An aspartate sits in the middle of a strongly acidic, mostly helical patch on the target, armadillo repeat-containing protein 2-like isoform X1 from Amphibalanus amphitrite. The binder is a nanobody. All structures and effects described here come from computation rather than experiment.

Target sequence: MLRKEHTECQIEVLRVFGNLTRWPAVREALADREDVSGDAPVVSRLVTLLDSDNRELVYTTVGVLINLMTDPGKRSDFNSFGGIDKLILVLEDFGYSDWQLAALVCKVLWNLAADTDDVGQVFSDQQADQLAVVLDEYLDDEVLFPESGLTAEEQQIAAMLRPLWEEFADVAASLLEKLDDSLESVASAAAATVPSESSKTA

Starting nanobody: DVQLQASGGGSVQAGGSLRLSCVASQNLSDLRIIGWYRQVPGSQRERVALIYRSSIYYAGSVEGRFTISRDNAKNSIYLQMNNLKPEDSAVYYCRASNLKAYWGQGTQVTVSS

Computed backbone of the complex, before any changes:
Amino acid sequence: MLRKEHTECQIEVLRVFGNLTRWPAVREALADREDVSGDAPVVSRLVTLLDSDNRELVYTTVGVLINLMTDPGKRSDFNSFGGIDKLILVLEDFGYSDWQLAALVCKVLWNLAADTDDVGQVFSDQQADQLAVVLDEYLDDEVLFPESGLTAEEQQIAAMLRPLWEEFADVAASLLEKLDDSLESVASAAAATVPSESSKTA
Amino acid sequence: DVQLQASGGGSVQAGGSLRLSCVASQNLSDLRIIGWYRQVPGSQRERVALIYRSSIYYAGSVEGRFTISRDNAKNSIYLQMNNLKPEDSAVYYCRASNLKAYWGQGTQVTVSS
Repeated sequence: MLRKEHTECQIEVLRVFGNLTRWPAVREALADREDVSGDAPVVSRLVTLLDSDNRELVYTTVGVLINLMTDPGKRSDFNSFGGIDKLILVLEDFGYSDWQLAALVCKVLWNLAADTDDVGQVFSDQQADQLAVVLDEYLDDEVLFPESGLTAEEQQIAAMLRPLWEEFADVAASLLEKLDDSLESVASAAAATVPSESSKTA
Repeated sequence: DVQLQASGGGSVQAGGSLRLSCVASQNLSDLRIIGWYRQVPGSQRERVALIYRSSIYYAGSVEGRFTISRDNAKNSIYLQMNNLKPEDSAVYYCRASNLKAYWGQGTQVTVSS
């Protein structure tokens, strides 16, 4: 007997919930509520769902989070429950195989940092570095979509995936630029590196 | 277009050392993320050591044994590999990026038991 009915029901409830949370009035009504079954806020339950190995449940949960992270109070809750680390893991676990999910994860991450130019107010240094490296790797379209060396079947698959990757790349590039701009003052100070030996000996 | 030329690979006994070098055709200061990846046949390339701005990342399996460095005057990136283990055997690639990624041709490292 297949045991998919609970997960499919959760996915359908999350889709309805996600549609409702597009409305500001609904989001405001939810801001003061807690999950009575465990005293955990709704955001805490959503963070827990990010651990699922069911792609559709994770995808739907991330979709709900996009809407909720437009609310600064919900961002604070999400961060306190370790949500950022779980989003980075989702990106690493699913990214190459699911550019649609990767794009949604980047939208949540963008919304988390939407009201600040200083990403250090949102991401720890470790989180920012890990995210920047992952995004930089995923933006490498020459490795992902090489012009030659593919079989006809591989070329067909790449052609189907490229539009999805391009949607991801649009959001991911913006997010990576925001990460870089925030760290640029530190990099400028560090760019005062050891002078070349030829300049020292001249 | 940045050209990257990797060298310094070879065969070594476990516990030995190697130093990999990568020379870039353009100023390293114009590149955002620079470093080394490695690949065993049949697996994805994995990060080994990266310099991102002022931060340095090492894979957990190499931390304390490998040291990445750069010399902007020589447009060069280095990987000093000490206390090598058989599981370090791979093709090592240097990579550099600034909106577009560039890869070196790779250099083979083989560590015997």

Numbering runs sequentially along each chain, not by an antibody scheme. That central aspartate is the target's Asp136. Replacements are always in the nanobody, and the partners they touch are in the target. Each variant is built on and compared with the incumbent, the best design so far.

What happens with tyrosine in place of Ser55, a CDR2 residue that hydrogen-bonds to the target's Asp129?

Prediction: Binding is greatly reduced, and no reliable model of the complex emerges. The ring may be too bulky for this spot.

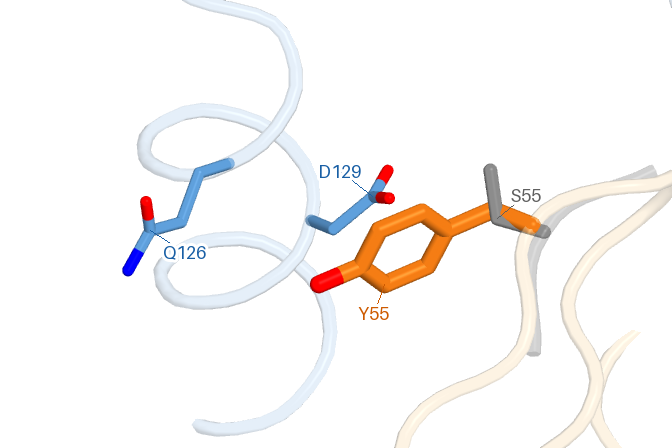
Tyrosine in place of Ser55 near Gln126 and Asp129, with the old side chain gray, the new one orange and target residues blue. Here and below, any dashes link polar atoms that lie close in one sampled model; a bond that most other predictions lack is treated as absent in the text.

What about tyrosine in place of Ser54 in CDR2, with glycine in place of Lys100 in CDR3? The old residues only graze the target's Val186 and Glu142, respectively.

Prediction: Binding is essentially unchanged, so the incumbent stays. The nanobody shifts, and Tyr54 rests against Asp125 and hydrogen-bonds through its backbone to Asp129, while Gly100 makes no lasting contact. The binder's Arg53 loses contacts with Asp180, so gains and losses may cancel.

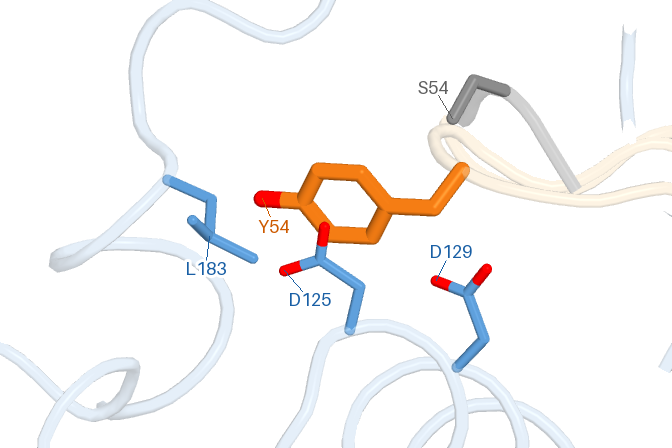
Tyrosine in place of Ser54, with Asp125, Asp129 and Leu183.

How does leucine fare in place of Ile33, which lies in CDR1 against the target's Asp136?

Prediction: Affinity is higher, and this variant becomes the incumbent. Leu33 touches Val133 as well as Asp136, although the binder's Arg47 loses a salt bridge to the target's Glu92. Branching farther from the backbone probably helps leucine reach the nonpolar valine.

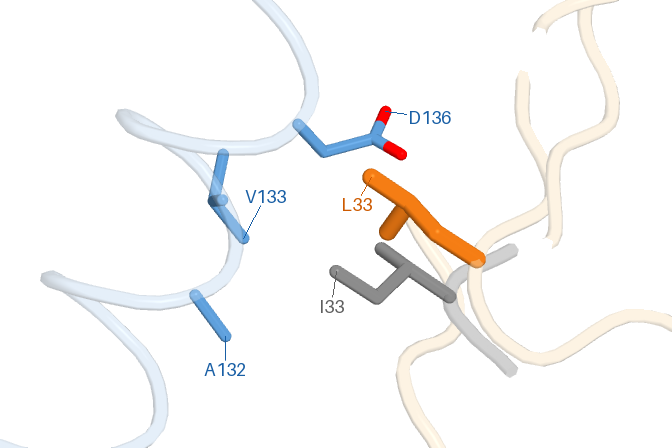
Leucine in place of Ile33, with Ala132, Val133 and Asp136.

What does glycine do in place of Ser97, a CDR3 residue hydrogen-bonded to Asp136?

Prediction: The complex is strongly destabilized, and its arrangement becomes uncertain. Glycine has no hydroxyl to offer the aspartate and may also loosen the loop.

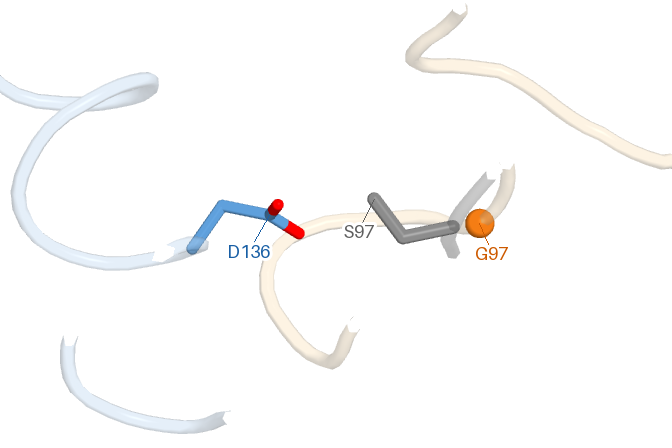
Glycine in place of Ser97, beside Asp136.

What follows from alanine in place of Tyr52 and glycine in place of Leu99? In CDR2, Tyr52 lies against Asp129, Ala132 and Leu183 and hydrogen-bonds to Asp180. In CDR3, Leu99 just brushes Glu177.

Prediction: The variant binds more weakly and is set aside. Ala52 touches only Asp129, and Gly99 has no steady partner. As the nanobody shifts, its Ser54 gains hydrogen bonding to Asp129, but its Arg53 loses the salt bridge to Asp180. Lost packing at either position could be responsible.

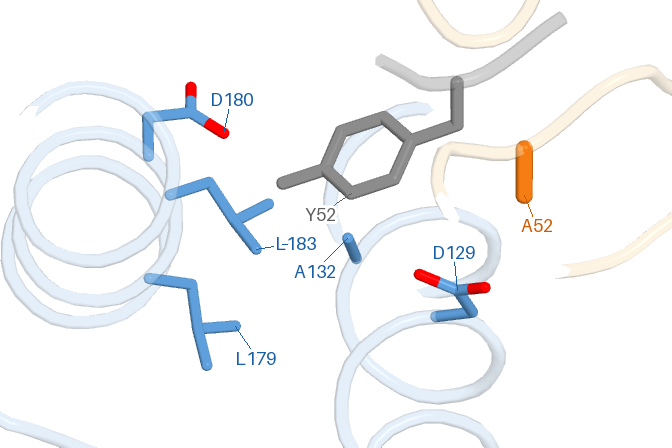
Alanine in place of Tyr52, with Asp129, Ala132, Leu179, Asp180 and Leu183.

How about leucine in place of that same Tyr52, with tyrosine in place of Ser54, which now has no steady contact?

Prediction: The variant binds more tightly, and both replacements carry forward. The nanobody resettles with Leu52 against Asp129 and Val133, while Tyr54 covers Asp125, Ala128, Asp129 and Leu183. The backbone at binder positions 53 to 55 hydrogen-bonds to Asp129. The loop seems to fit the helix better, though neither replacement can be credited alone.

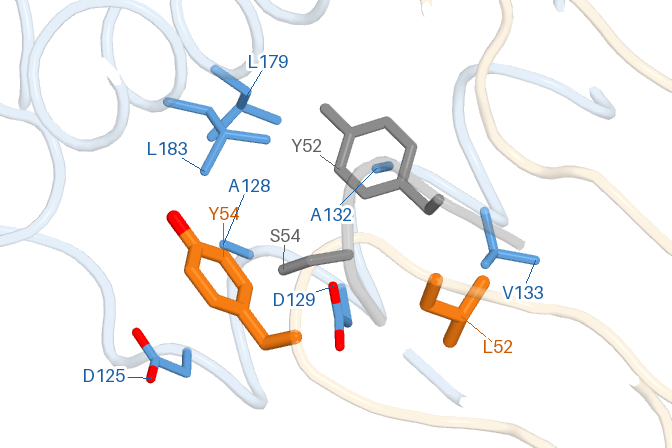
Leucine in place of Tyr52 and tyrosine in place of Ser54, with target residues including Asp125, Asp129, Val133 and Leu183.

What is the effect of asparagine in place of Arg32, a CDR1 residue that leans on Asp180 and forms a salt bridge with it?

Prediction: Affinity is much lower, with no dependable binding arrangement. Short, neutral asparagine probably lacks the reach and charge that suit this acidic surface.

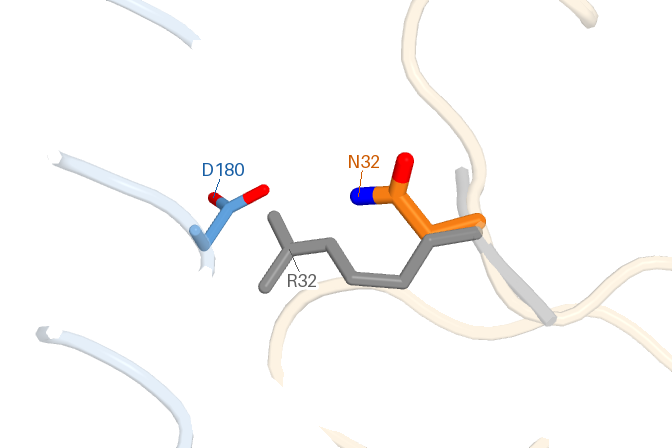
Asparagine in place of Arg32, beside Asp180.

And asparagine in place of Arg95? This CDR3 arginine forms salt bridges with Asp136 and Asp140 and hydrogen-bonds to the backbone of Asp136.

Prediction: Binding is sharply diminished. Asn95 makes no lasting contact, and the binder's Ser97 also loses its hydrogen bond to Asp136. The arginine may help hold its neighbors in position.

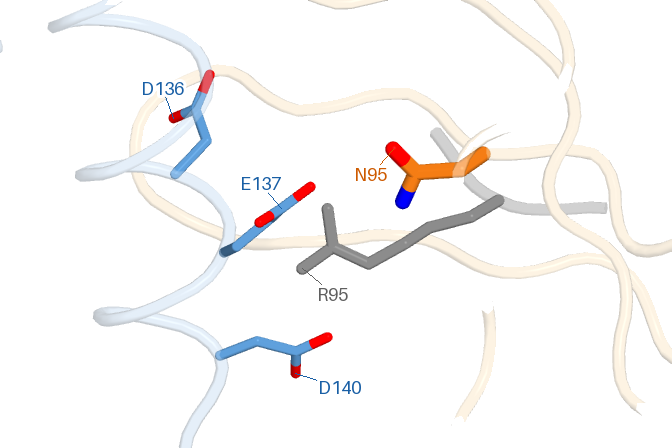
Asparagine in place of Arg95, with Asp136, Glu137 and Asp140.

What comes of valine in place of Ile34, a CDR1 residue with no steady target contact?

Prediction: Binding is improved, giving a new incumbent. Val34 has no steady partner either, while Leu33 loses touch with Ala132 and Arg53 loses its salt bridge to Asp180. The contacts do not explain the gain.

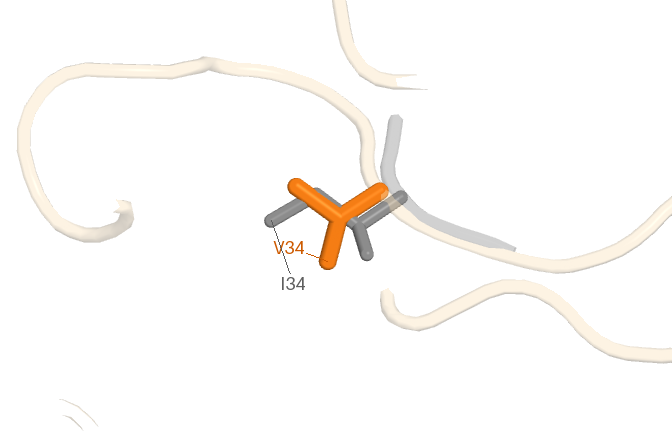
Valine in place of Ile34, with no target residue close enough to draw.

What happens with lysine in place of Arg53 and leucine in place of Arg95? Arg53 now lies against Ser182 and Leu183 and hydrogen-bonds to Asp129 and the Ser182 backbone. Arg95 still bridges Asp136 and Asp140.

Prediction: The pair strongly destabilizes the complex. The nanobody docks differently, with Lys53 forming a salt bridge to Asp136 and Leu95 lacking a steady partner. Losing the charge at 95 is a plausible cause, but it is not isolated here.

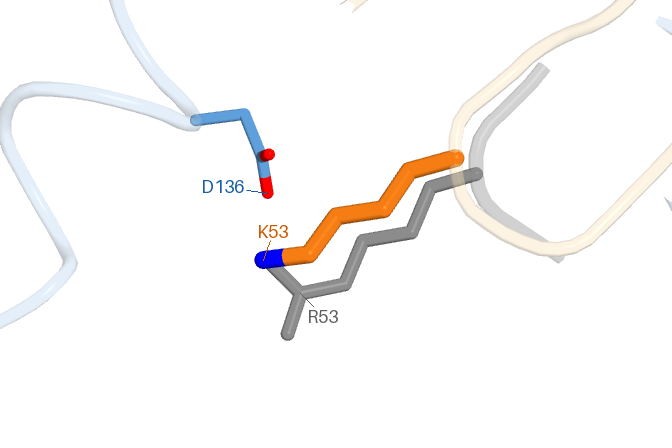
Lysine in place of Arg53, beside Asp136.

How does tyrosine in place of that Arg53 fare alongside asparagine in place of Leu99, which now rests on Glu177?

Prediction: The variant binds far more weakly. In a shifted arrangement, Tyr53 lies against Ala132, Leu179 and Leu183, hydrogen-bonds to Asp180 and keeps the backbone bond to Asp129. Asn99 loses hold of the target, which may outweigh the ring's new packing.

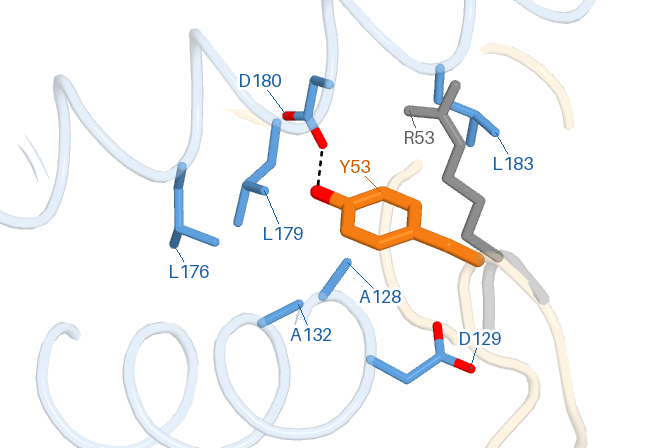
Tyrosine in place of Arg53, with target residues including Asp129, Ala132, Leu179, Asp180 and Leu183.

What does tyrosine do in place of Arg95, the partner of Asp136 and Asp140?

Prediction: Binding is greatly reduced. Tyr95 only skims Asp136 and Glu137. Bulk and a hydroxyl apparently cannot substitute for a positive charge.

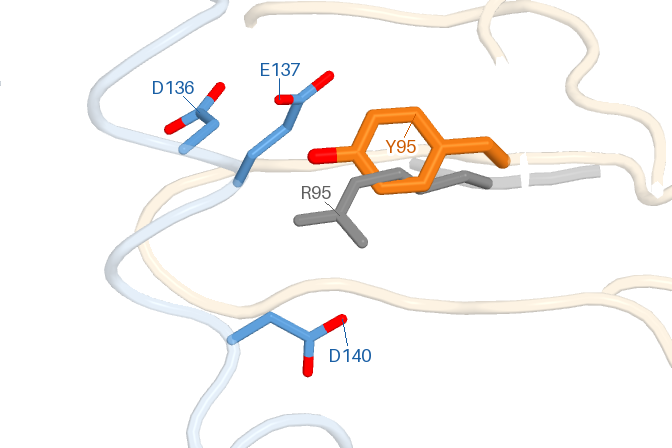
Tyrosine in place of Arg95, with Asp136, Glu137 and Asp140.

What about tyrosine alone in place of Arg53, which contacts Asp129, Ser182 and Leu183?

Prediction: This replacement boosts binding and joins the incumbent. Tyr53 keeps the backbone bond to Asp129 and nestles against Ala132, Leu179, Asp180 and Leu183, a largely nonpolar patch that probably suits a ring. With the accompanying shift, Leu33 trades Val133 for Ala132, and Arg32 loses contacts it had acquired with Asp136 and Leu176. The earlier paired variant differs only by Asn99, which points to that replacement as the cause of its drop.

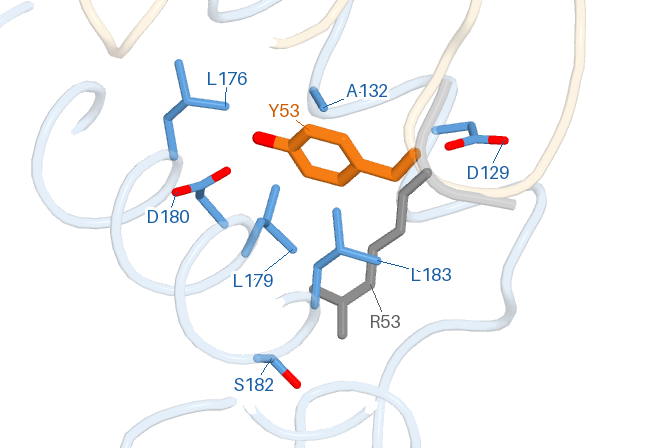
Tyrosine in place of Arg53, with target residues including Ala132, Leu179, Asp180, Ser182 and Leu183.

What follows from phenylalanine in place of Leu33, now against Ala132 and Asp136?

Prediction: Affinity is lower, so leucine stays. Phe33 keeps both partners and adds Leu176, but the nanobody shifts. The larger ring may disturb the fit despite touching more of the target.

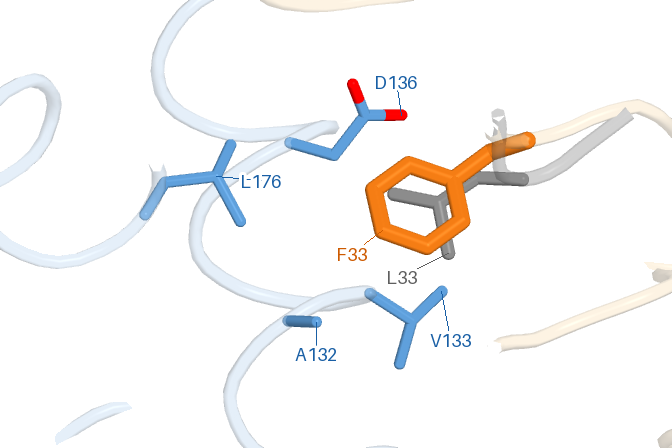
Phenylalanine in place of Leu33, with Ala132, Val133, Asp136 and Leu176.

How does glycine fare in place of Arg95, which lies against Asp136 and pairs with both it and Asp140?

Prediction: The complex is severely destabilized and cannot be modelled reliably. Losing the salt bridges is the likely reason.

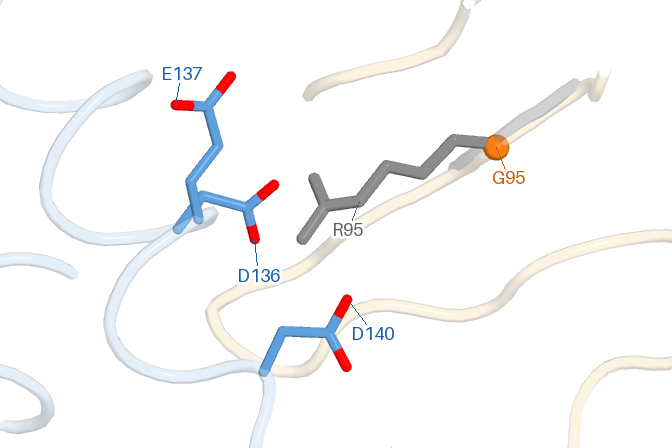
Glycine in place of Arg95, with Asp136, Glu137 and Asp140.

And serine in place of Arg95, with those same contacts at stake?

Prediction: Affinity is far lower, again without a trustworthy model. A short, uncharged hydroxyl presumably cannot span the aspartates.

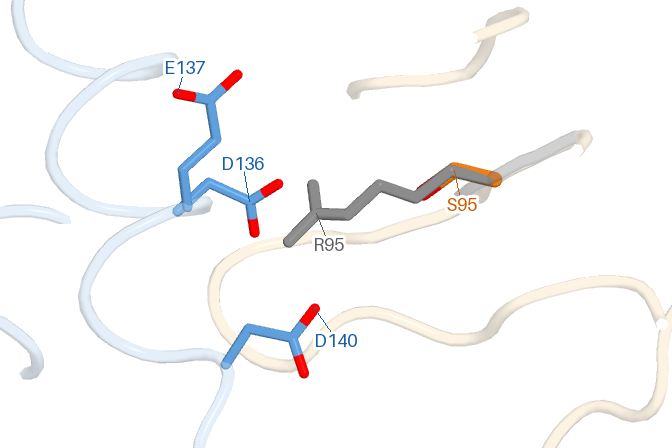
Serine in place of Arg95, with Asp136, Glu137 and Asp140.

The best design overall carries Leu33, Val34, Leu52, Tyr53 and Tyr54. It is predicted to bind far more tightly than the starting nanobody, and its interface is modelled with confidence.

Final nanobody: DVQLQASGGGSVQAGGSLRLSCVASQNLSDLRLVGWYRQVPGSQRERVALILYYSIYYAGSVEGRFTISRDNAKNSIYLQMNNLKPEDSAVYYCRASNLKAYWGQGTQVTVSS

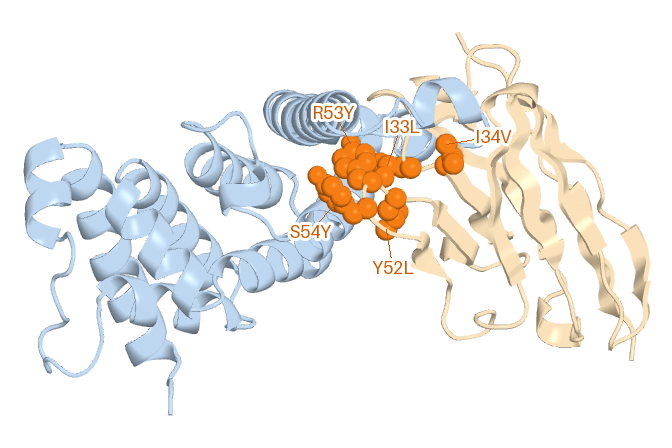
The final complex, with the target pale blue, the binder pale orange and side chains that differ from the start as orange spheres.

For this target, the predictions favor positive charge at particular positions: the binder's Arg95 facing Asp136 and Asp140, and its Arg32 facing Asp180. They also favor small hydroxyl side chains, with Ser97 at Asp136 and Ser55 at Asp129. The framework adds contacts that no variant tests directly, from Tyr37 and Arg47 to Glu137 and from Trp103 to Asp140 and Val143.

Between the target's acids, the predictions favor nonpolar packing: leucine at 33, tyrosine at 53 against Ala132, Leu179 and Leu183, and leucine at 52 paired with tyrosine at 54. Leucine is preferred at 99, against Leu176 and Glu177, and valine at 34 for reasons that remain unclear. They argue against neutral side chains at 95, asparagine at 32 or 99, glycine at 97, and bulky rings at 33 or 55.